# A nanobody against a Fusobacterium S24/S26 peptidase-domain protein

A phenylalanine on a target strand marks this site, with other hydrophobic side chains nearby and acidic loops alongside. The target is a Peptidase S24/S26A/S26B/S26C domain-containing protein from Fusobacterium, possibly just one domain of it. All structures and effects here are computed: plausible predictions, untested by experiment.

Target sequence: MDYKKQNTKLRSNLYIKYKKIPLYKRISAGYGACIDEIEDFITVPSVKEFCGDIFAITVYGDSMEDNIPDGSVVFIRRADYVAENKIGAFLINGEIFLKRVSFKENGNLLLKSDNKCYKDIEIKESDDFKTVGIYIGIFEQIEK

Starting nanobody: EVQLVESGGGLVQAGGSLRLSCVASGIILSDYQMAWYRQPPGNERDWVATILKGSTFYADSVKGRFTVSRDNAKNTLYLQMNSLEPEDTATYYCWDKSHDIWGQGTLVTVSS

Predicted complex (target, then binder):
Amino acid sequence: MDYKKQNTKLRSNLYIKYKKIPLYKRISAGYGACIDEIEDFITVPSVKEFCGDIFAITVYGDSMEDNIPDGSVVFIRRADYVAENKIGAFLINGEIFLKRVSFKENGNLLLKSDNKCYKDIEIKESDDFKTVGIYIGIFEQIEK
Amino acid sequence: EVQLVESGGGLVQAGGSLRLSCVASGIILSDYQMAWYRQPPGNERDWVATILKGSTFYADSVKGRFTVSRDNAKNTLYLQMNSLEPEDTATYYCWDKSHDIWGQGTLVTVSS
Repeated sequence: MDYKKQNTKLRSNLYIKYKKIPLYKRISAGYGACIDEIEDFITVPSVKEFCGDIFAITVYGDSMEDNIPDGSVVFIRRADYVAENKIGAFLINGEIFLKRVSFKENGNLLLKSDNKCYKDIEIKESDDFKTVGIYIGIFEQIEK
Repeated sequence: EVQLVESGGGLVQAGGSLRLSCVASGIILSDYQMAWYRQPPGNERDWVATILKGSTFYADSVKGRFTVSRDNAKNTLYLQMNSLEPEDTATYYCWDKSHDIWGQGTLVTVSS
């Protein structure tokens, strides 16, 4: 949760610890898993939903609508594993994609977009591919 | 000419561990997709685990207990199986997607 700079309504945060989540600029990930320039930080409560090594990115395109709109800021927990039917962040040919993990009957990995207009993706032998982490949520500002 | 040969199966008590190996000959294994499957007695072949470009994926029944890995220097795929249960009893097969080849299997029997 984040608040407007000038007019935060969170007044009793003496009992709430906070952490800063890096928001990365979207750049080709020559490091295999990471975007290398921090654009900003997002302050969130230090609760169990934000445990672990977490970063944020801005979503590009509408492939995960209606669940994740284009332009959304999302939180990703770094991990090497994403369970079936969960949304993960994947580095494919230098770009990070959000996809839902599925397996074909034969066990082949199938990366699905929540927007039905997009075709499912099978990773080709020629592709660069790496699991970056688990999608854990969308950043929403509360407006009045 | 291209072969995958599994080994490391055997009889083990419940709670025990085994490490399966899948050695390729006639080719050098790519870093593309390889997987482990198992066929329990009298049942269909089930997917167990996949390694794809260094990323790993697991069936729900084995997550947290099994680990797939690849050693390029030894041209070998591994399946480390911990906390084995009688339900893990099966013939285990490795599969290489690049060449669409299967090994002949190694039997794992887990007794209570």

Numbering is sequential along each chain, not by an antibody scheme. The binder's CDR2 meets the target's F129 and its neighbours, while CDR1 and CDR3 reach the target loop from E122 to E125. Each step applies replacements to the binder and is compared with the best design so far.

## Step 1: Q33→L, K53→M, K97→L

These replacements come out far behind in the prediction. Originally, Q33 in CDR1 hydrogen-bonds to target N108, K53 in CDR2 to the backbone of target E125 and D127, and K97 in CDR3 forms a salt bridge with target E122. Hydrophobic side chains cannot supply these bonds, which may explain why the model finds no reliable placement.

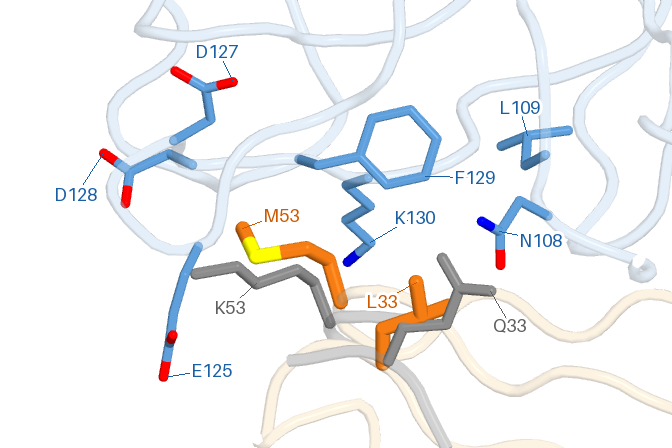
K53→M and Q33→L near target N108, E125 and D127, overlaid on the earlier pose, with old side chains gray, new ones orange and target residues blue. Here and below, any dashes link polar atoms that lie close in one sampled model; a bond that most other predictions lack is treated as absent in the text.

## Step 2: L52→N, F57→Y, Y58→Q

The predicted effect of this CDR2 trio is strongly negative, and the binder's position becomes uncertain. L52 had rested against target L109, I123 and F129, F57 against F90, F103, L109 and F129, and Y58 against Y81. Bringing polar groups to such an oily surface is probably costly.

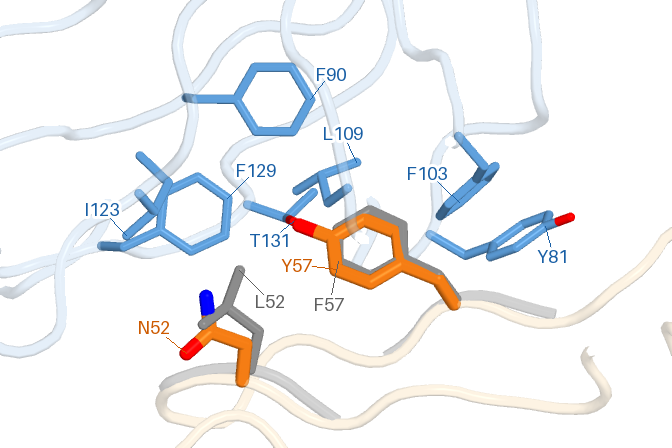
F57→Y and L52→N among target F103, L109 and F129, overlaid on the earlier pose.

## Step 3: Y32→N, K97→L, S98→G

This combination falls far behind in the prediction, without a trustworthy arrangement. Y32 in CDR1 had lain along target I123, K124 and E125, bonding to the I123 backbone. K97 had paired with target E122, and S98 had hydrogen-bonded to E125. Weakening all these holds on one loop is a plausible cause.

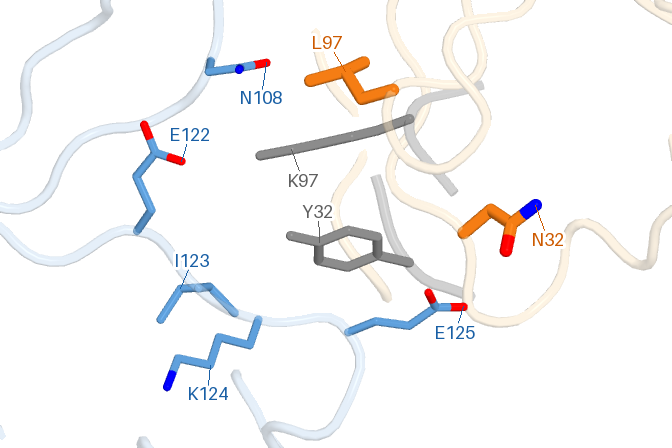
Y32→N and K97→L beside target E122 to E125, overlaid on the earlier pose.

## Step 4: S98→K

The predicted effect is positive, and K98 is carried forward. In CDR3, serine's hydrogen bond to target E125 gives way to a salt bridge, with the longer side chain lying against the glutamate. Opposite charges offer a likely explanation, though other contacts shift too. Binder T50 reaches target F103, Q33 loses its bond to target N108, and L52 leaves target L109.

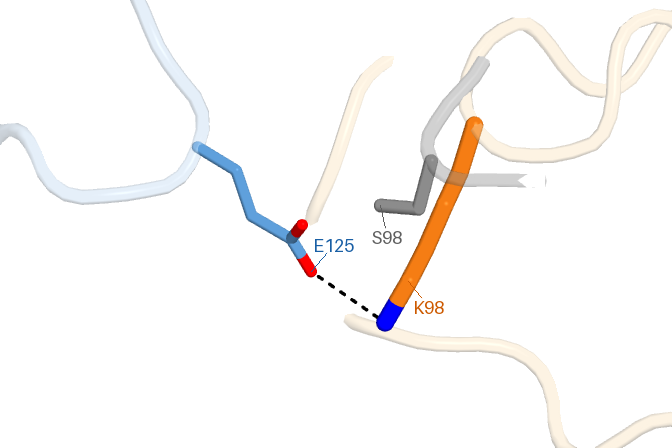
S98→K beside target E125.

## Step 5: F57→Y, Y58→S

With this pair, the design comes out far behind and cannot be placed with confidence. F57 had been nestled among target F90, V101, F103, L109 and F129, where a hydroxyl may be hard to accommodate. Serine also removes the ring that met target Y81. Either could be responsible.

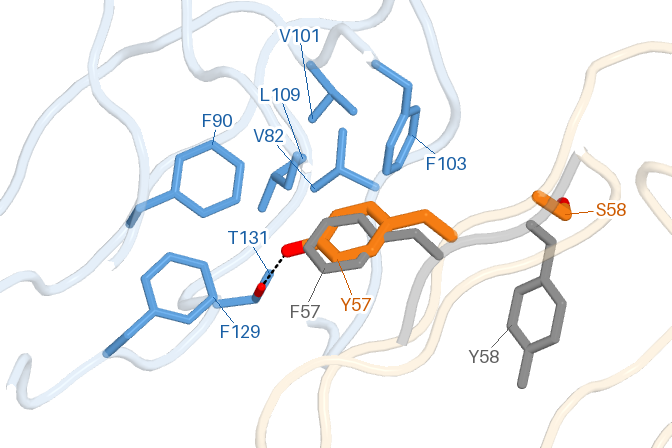
F57→Y and Y58→S, with target F90, F103, L109 and F129.

## Step 6: L52→Y, K98→S

The prediction puts this variant far behind, with no dependable binding geometry. Tyrosine may be too bulky where L52 touched target I123 and F129, while serine gives up the salt bridge to target E125. This step alone cannot separate the two.

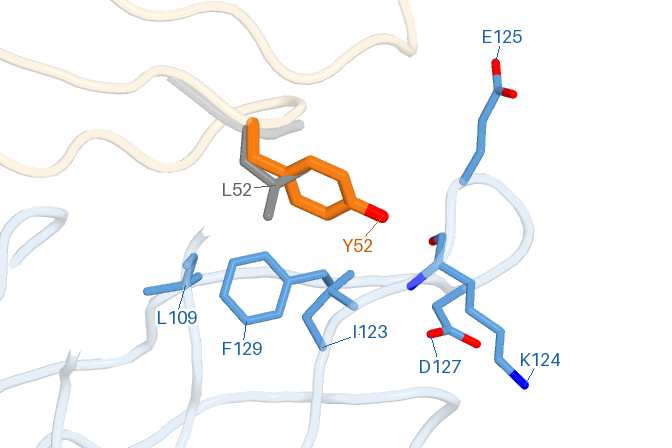
L52→Y near target I123 and F129, overlaid on the earlier pose.

## Step 7: S55→G

This single replacement has a large negative predicted effect. S55 in CDR2 had touched target F129 and hydrogen-bonded to both the backbone and side chain of T131. Glycine removes the hydroxyl and adds flexibility, either of which could explain why the modelled complex becomes uncertain.

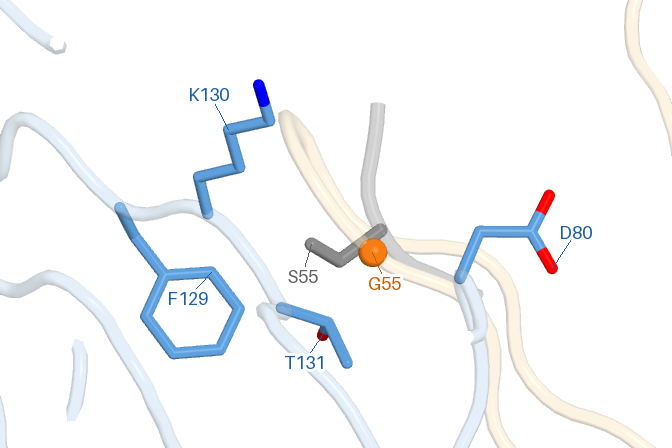
S55→G beside target F129 and T131.

## Step 8: S55→M

Methionine comes out far behind in the prediction, also without a convincing placement. It offers more hydrophobic surface but no hydroxyl for target T131. Since smaller and larger side chains both lose, the position appears to need serine's compact hydrogen-bonding group.

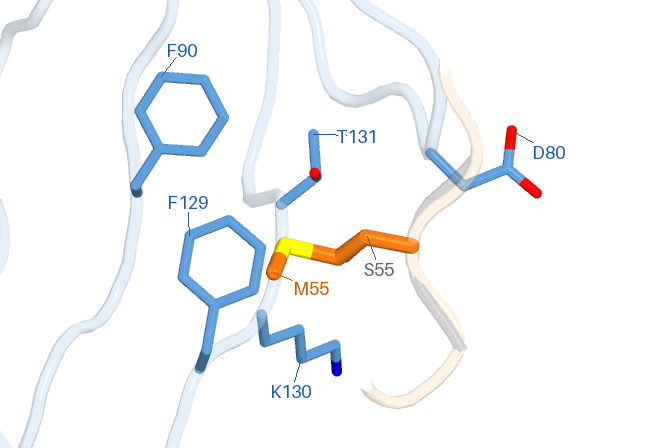
S55→M near target F129 and T131, overlaid on the earlier pose.

## Step 9: T56→P, K97→R

Together these come out ahead in the prediction, and both are kept. In CDR2, T56 only grazed target D80, Y81 and V82, whereas proline sits against D80 and may stiffen the loop. R97 preserves the salt bridge to target E122 but drops lysine's contact with N108.

Elsewhere, Q33 switches from the backbone of target G107 back to N108, framework W47 meets target G107, and L52 regains target L109. T50 and F57 lose target F103 and V101, respectively. Neither replacement can be credited alone.

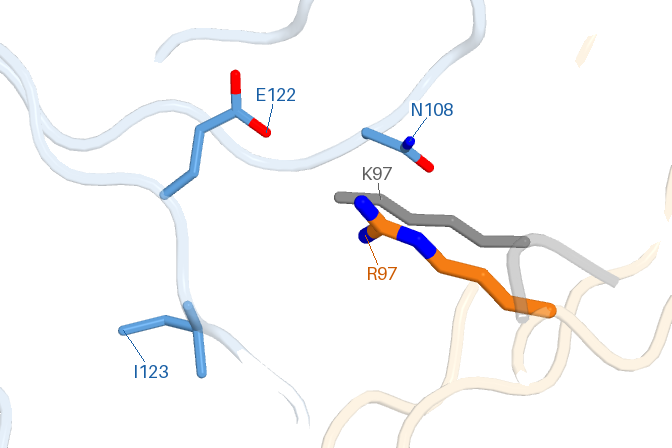
K97→R near target N108 and E122.

## Step 10: K53→H, F57→Y, Y58→V

The predicted effect is strongly negative. H53 bonds to the backbone of target K124 instead of E125 and D127. Y57 gains a hydrogen bond to target T131 but loses F90 and F129, while V58 still touches target Y81. S55 also parts from target F129, suggesting that the new bonds poorly compensate for disturbed packing.

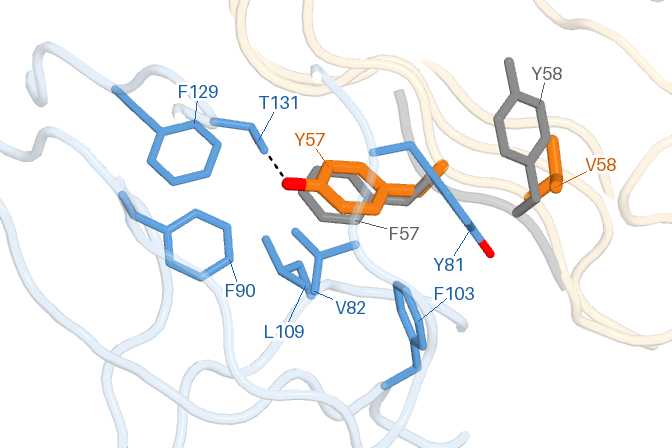
F57→Y and Y58→V, with target Y81, F103, F129 and T131.

## Step 11: L52→W, Y58→F, R97→Y

This set lands far behind in the prediction, its docking unresolved. Tryptophan may crowd leucine's place among target L109, I123 and F129, and Y97 lacks the charge to pair with target E122. F58 retains a ring where tyrosine met target Y81, but its own effect is hidden.

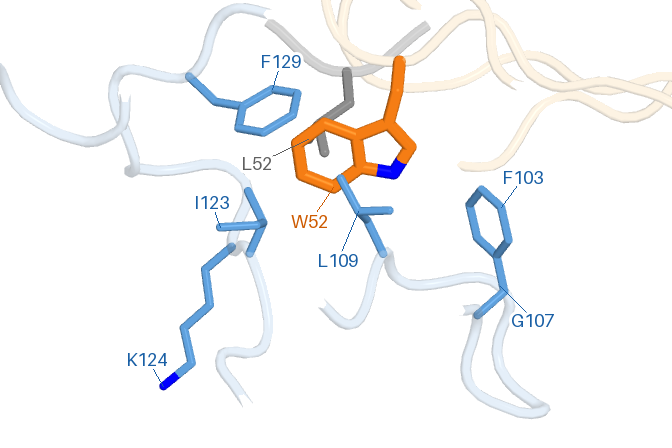
L52→W among target L109, I123 and F129.

## Step 12: L52→V, Y58→H

The pair has a strongly negative predicted effect. V52 touches the same target residues as leucine, while H58 scarcely reaches target Y81. F57 and R97 pick up target V101 and N108, respectively, and W47 loses target G107. Looser packing at either replaced position could contribute, but these modest shifts do not explain so large a drop.

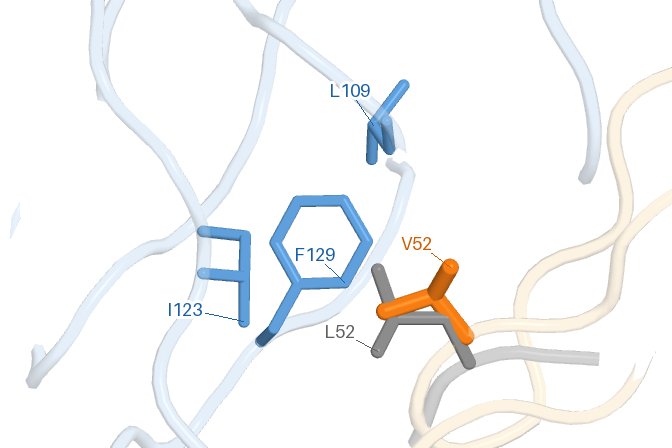
L52→V beside target L109, I123 and F129.

## Step 13: M34→T, Y58→F, H99→N

This variant comes out ahead in the prediction and becomes the best design so far. F58 rests against target Y81 as tyrosine did, suggesting that the hydroxyl is dispensable. Positions 34 in CDR1 and 99 in CDR3 make no lasting target contact before or after. The contacts therefore leave the gain unexplained.

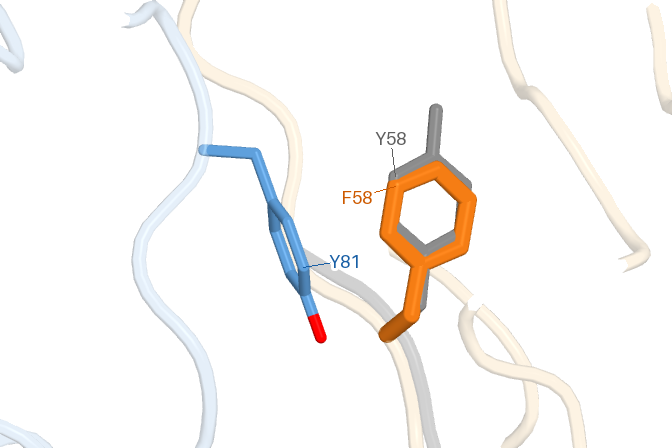
Y58→F beside target Y81.

## Step 14: P56→K, F58→K, R97→N

The predicted effect is heavily negative. K56 gains a salt bridge with target D80 and backbone bonds to D80 and V82. K58 still touches target Y81 and adds a backbone bond to E84.

However, N97 trades the salt bridge with target E122 for a hydrogen bond to N108. Q33 loses its bond to target N108, and framework Y37 its bond to the target N106 backbone. The binder seems to shift toward the target's D80 loop at the expense of established contacts.

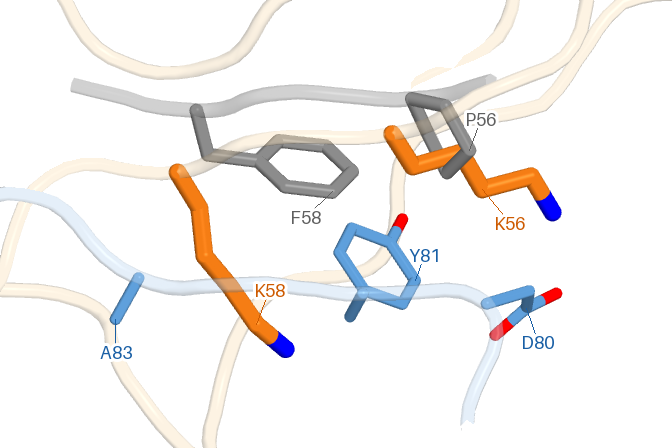
P56→K and F58→K near target D80, Y81 and A83.

## Step 15: K98→S

The predicted effect is about neutral, and K98 stays. Serine restores a hydrogen bond to target E125 in place of the salt bridge, so lysine's earlier advantage seems to depend on the surrounding sequence. This also points to L52→Y as the likelier problem in step 6.

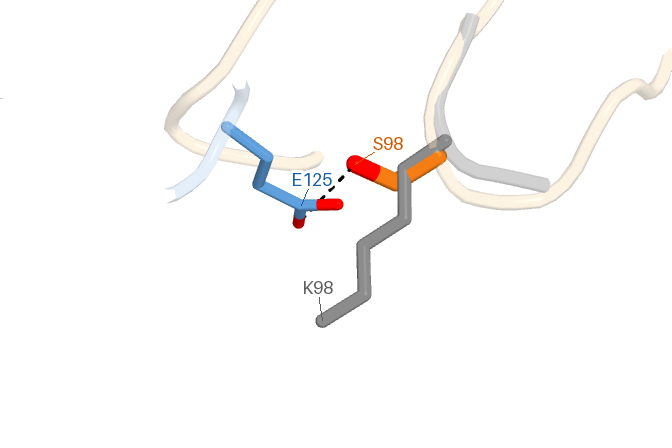
K98→S beside target E125.

## Step 16: Y32→R, T50→N, K53→R

These replacements come out far behind, and the model settles on no credible complex. R32 removes the ring that lay along target I123 to E125. R53 keeps the charge but may fit lysine's backbone partners, target E125 and D127, poorly. T50 in CDR2 had only brushed target G107. Extra positive charge near this acidic loop is apparently not enough.

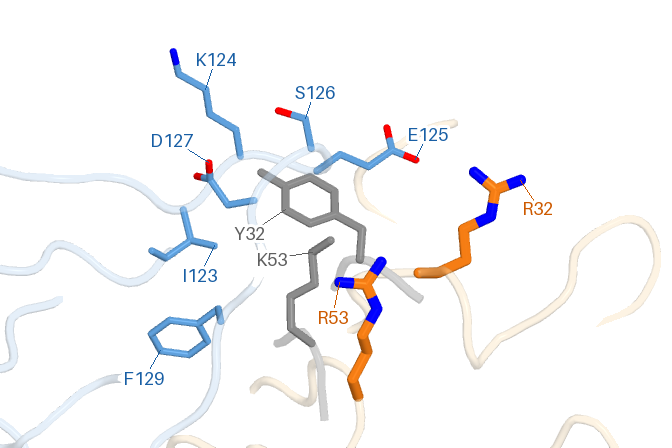
K53→R and Y32→R along target I123 to D127, overlaid on the earlier pose.

## What this target wants

The best design overall comes from step 13 and carries M34→T, T56→P, Y58→F, K97→R, S98→K and H99→N. It comes out far ahead of the start, with a confidently predicted interface.

Final nanobody: EVQLVESGGGLVQAGGSLRLSCVASGIILSDYQTAWYRQPPGNERDWVATILKGSPFFADSVKGRFTVSRDNAKNTLYLQMNSLEPEDTATYYCWDRKNDIWGQGTLVTVSS

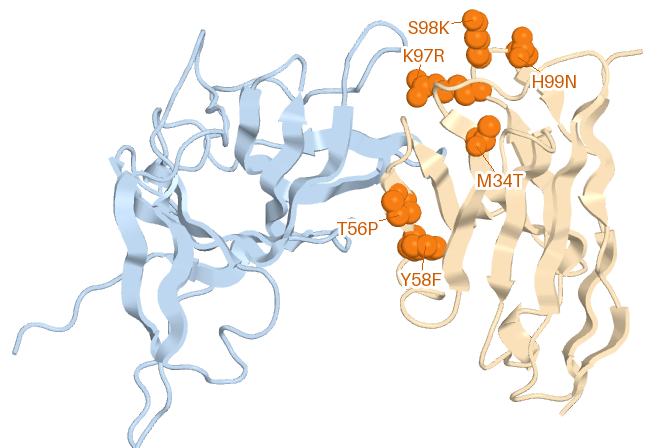
The final complex, with the target pale blue, the binder pale orange and side chains that differ from the start as orange spheres.

The predictions favor a hydrophobic CDR2 core: L52 against target L109, I123 and F129, F57 against target F103, L109 and F129, and F58 against target Y81. Beside it, they favor S55 bonding to target T131, the clearest requirement from single replacements.

Along the target's acidic loop, the favored arrangement has Y32 lying on I123 to E125, K53 bonding to backbone, and a positive residue at 97 pairing with E122. Binder position 98 accepts lysine or serine opposite target E125. P56 with R97 is a favorable combination.

The predictions argue against losing the hydroxyl at 55, resizing L52 or making it polar, placing tyrosine at 57, and removing the charge at 97. Except at 55, these warnings rest on combined replacements and are less certain.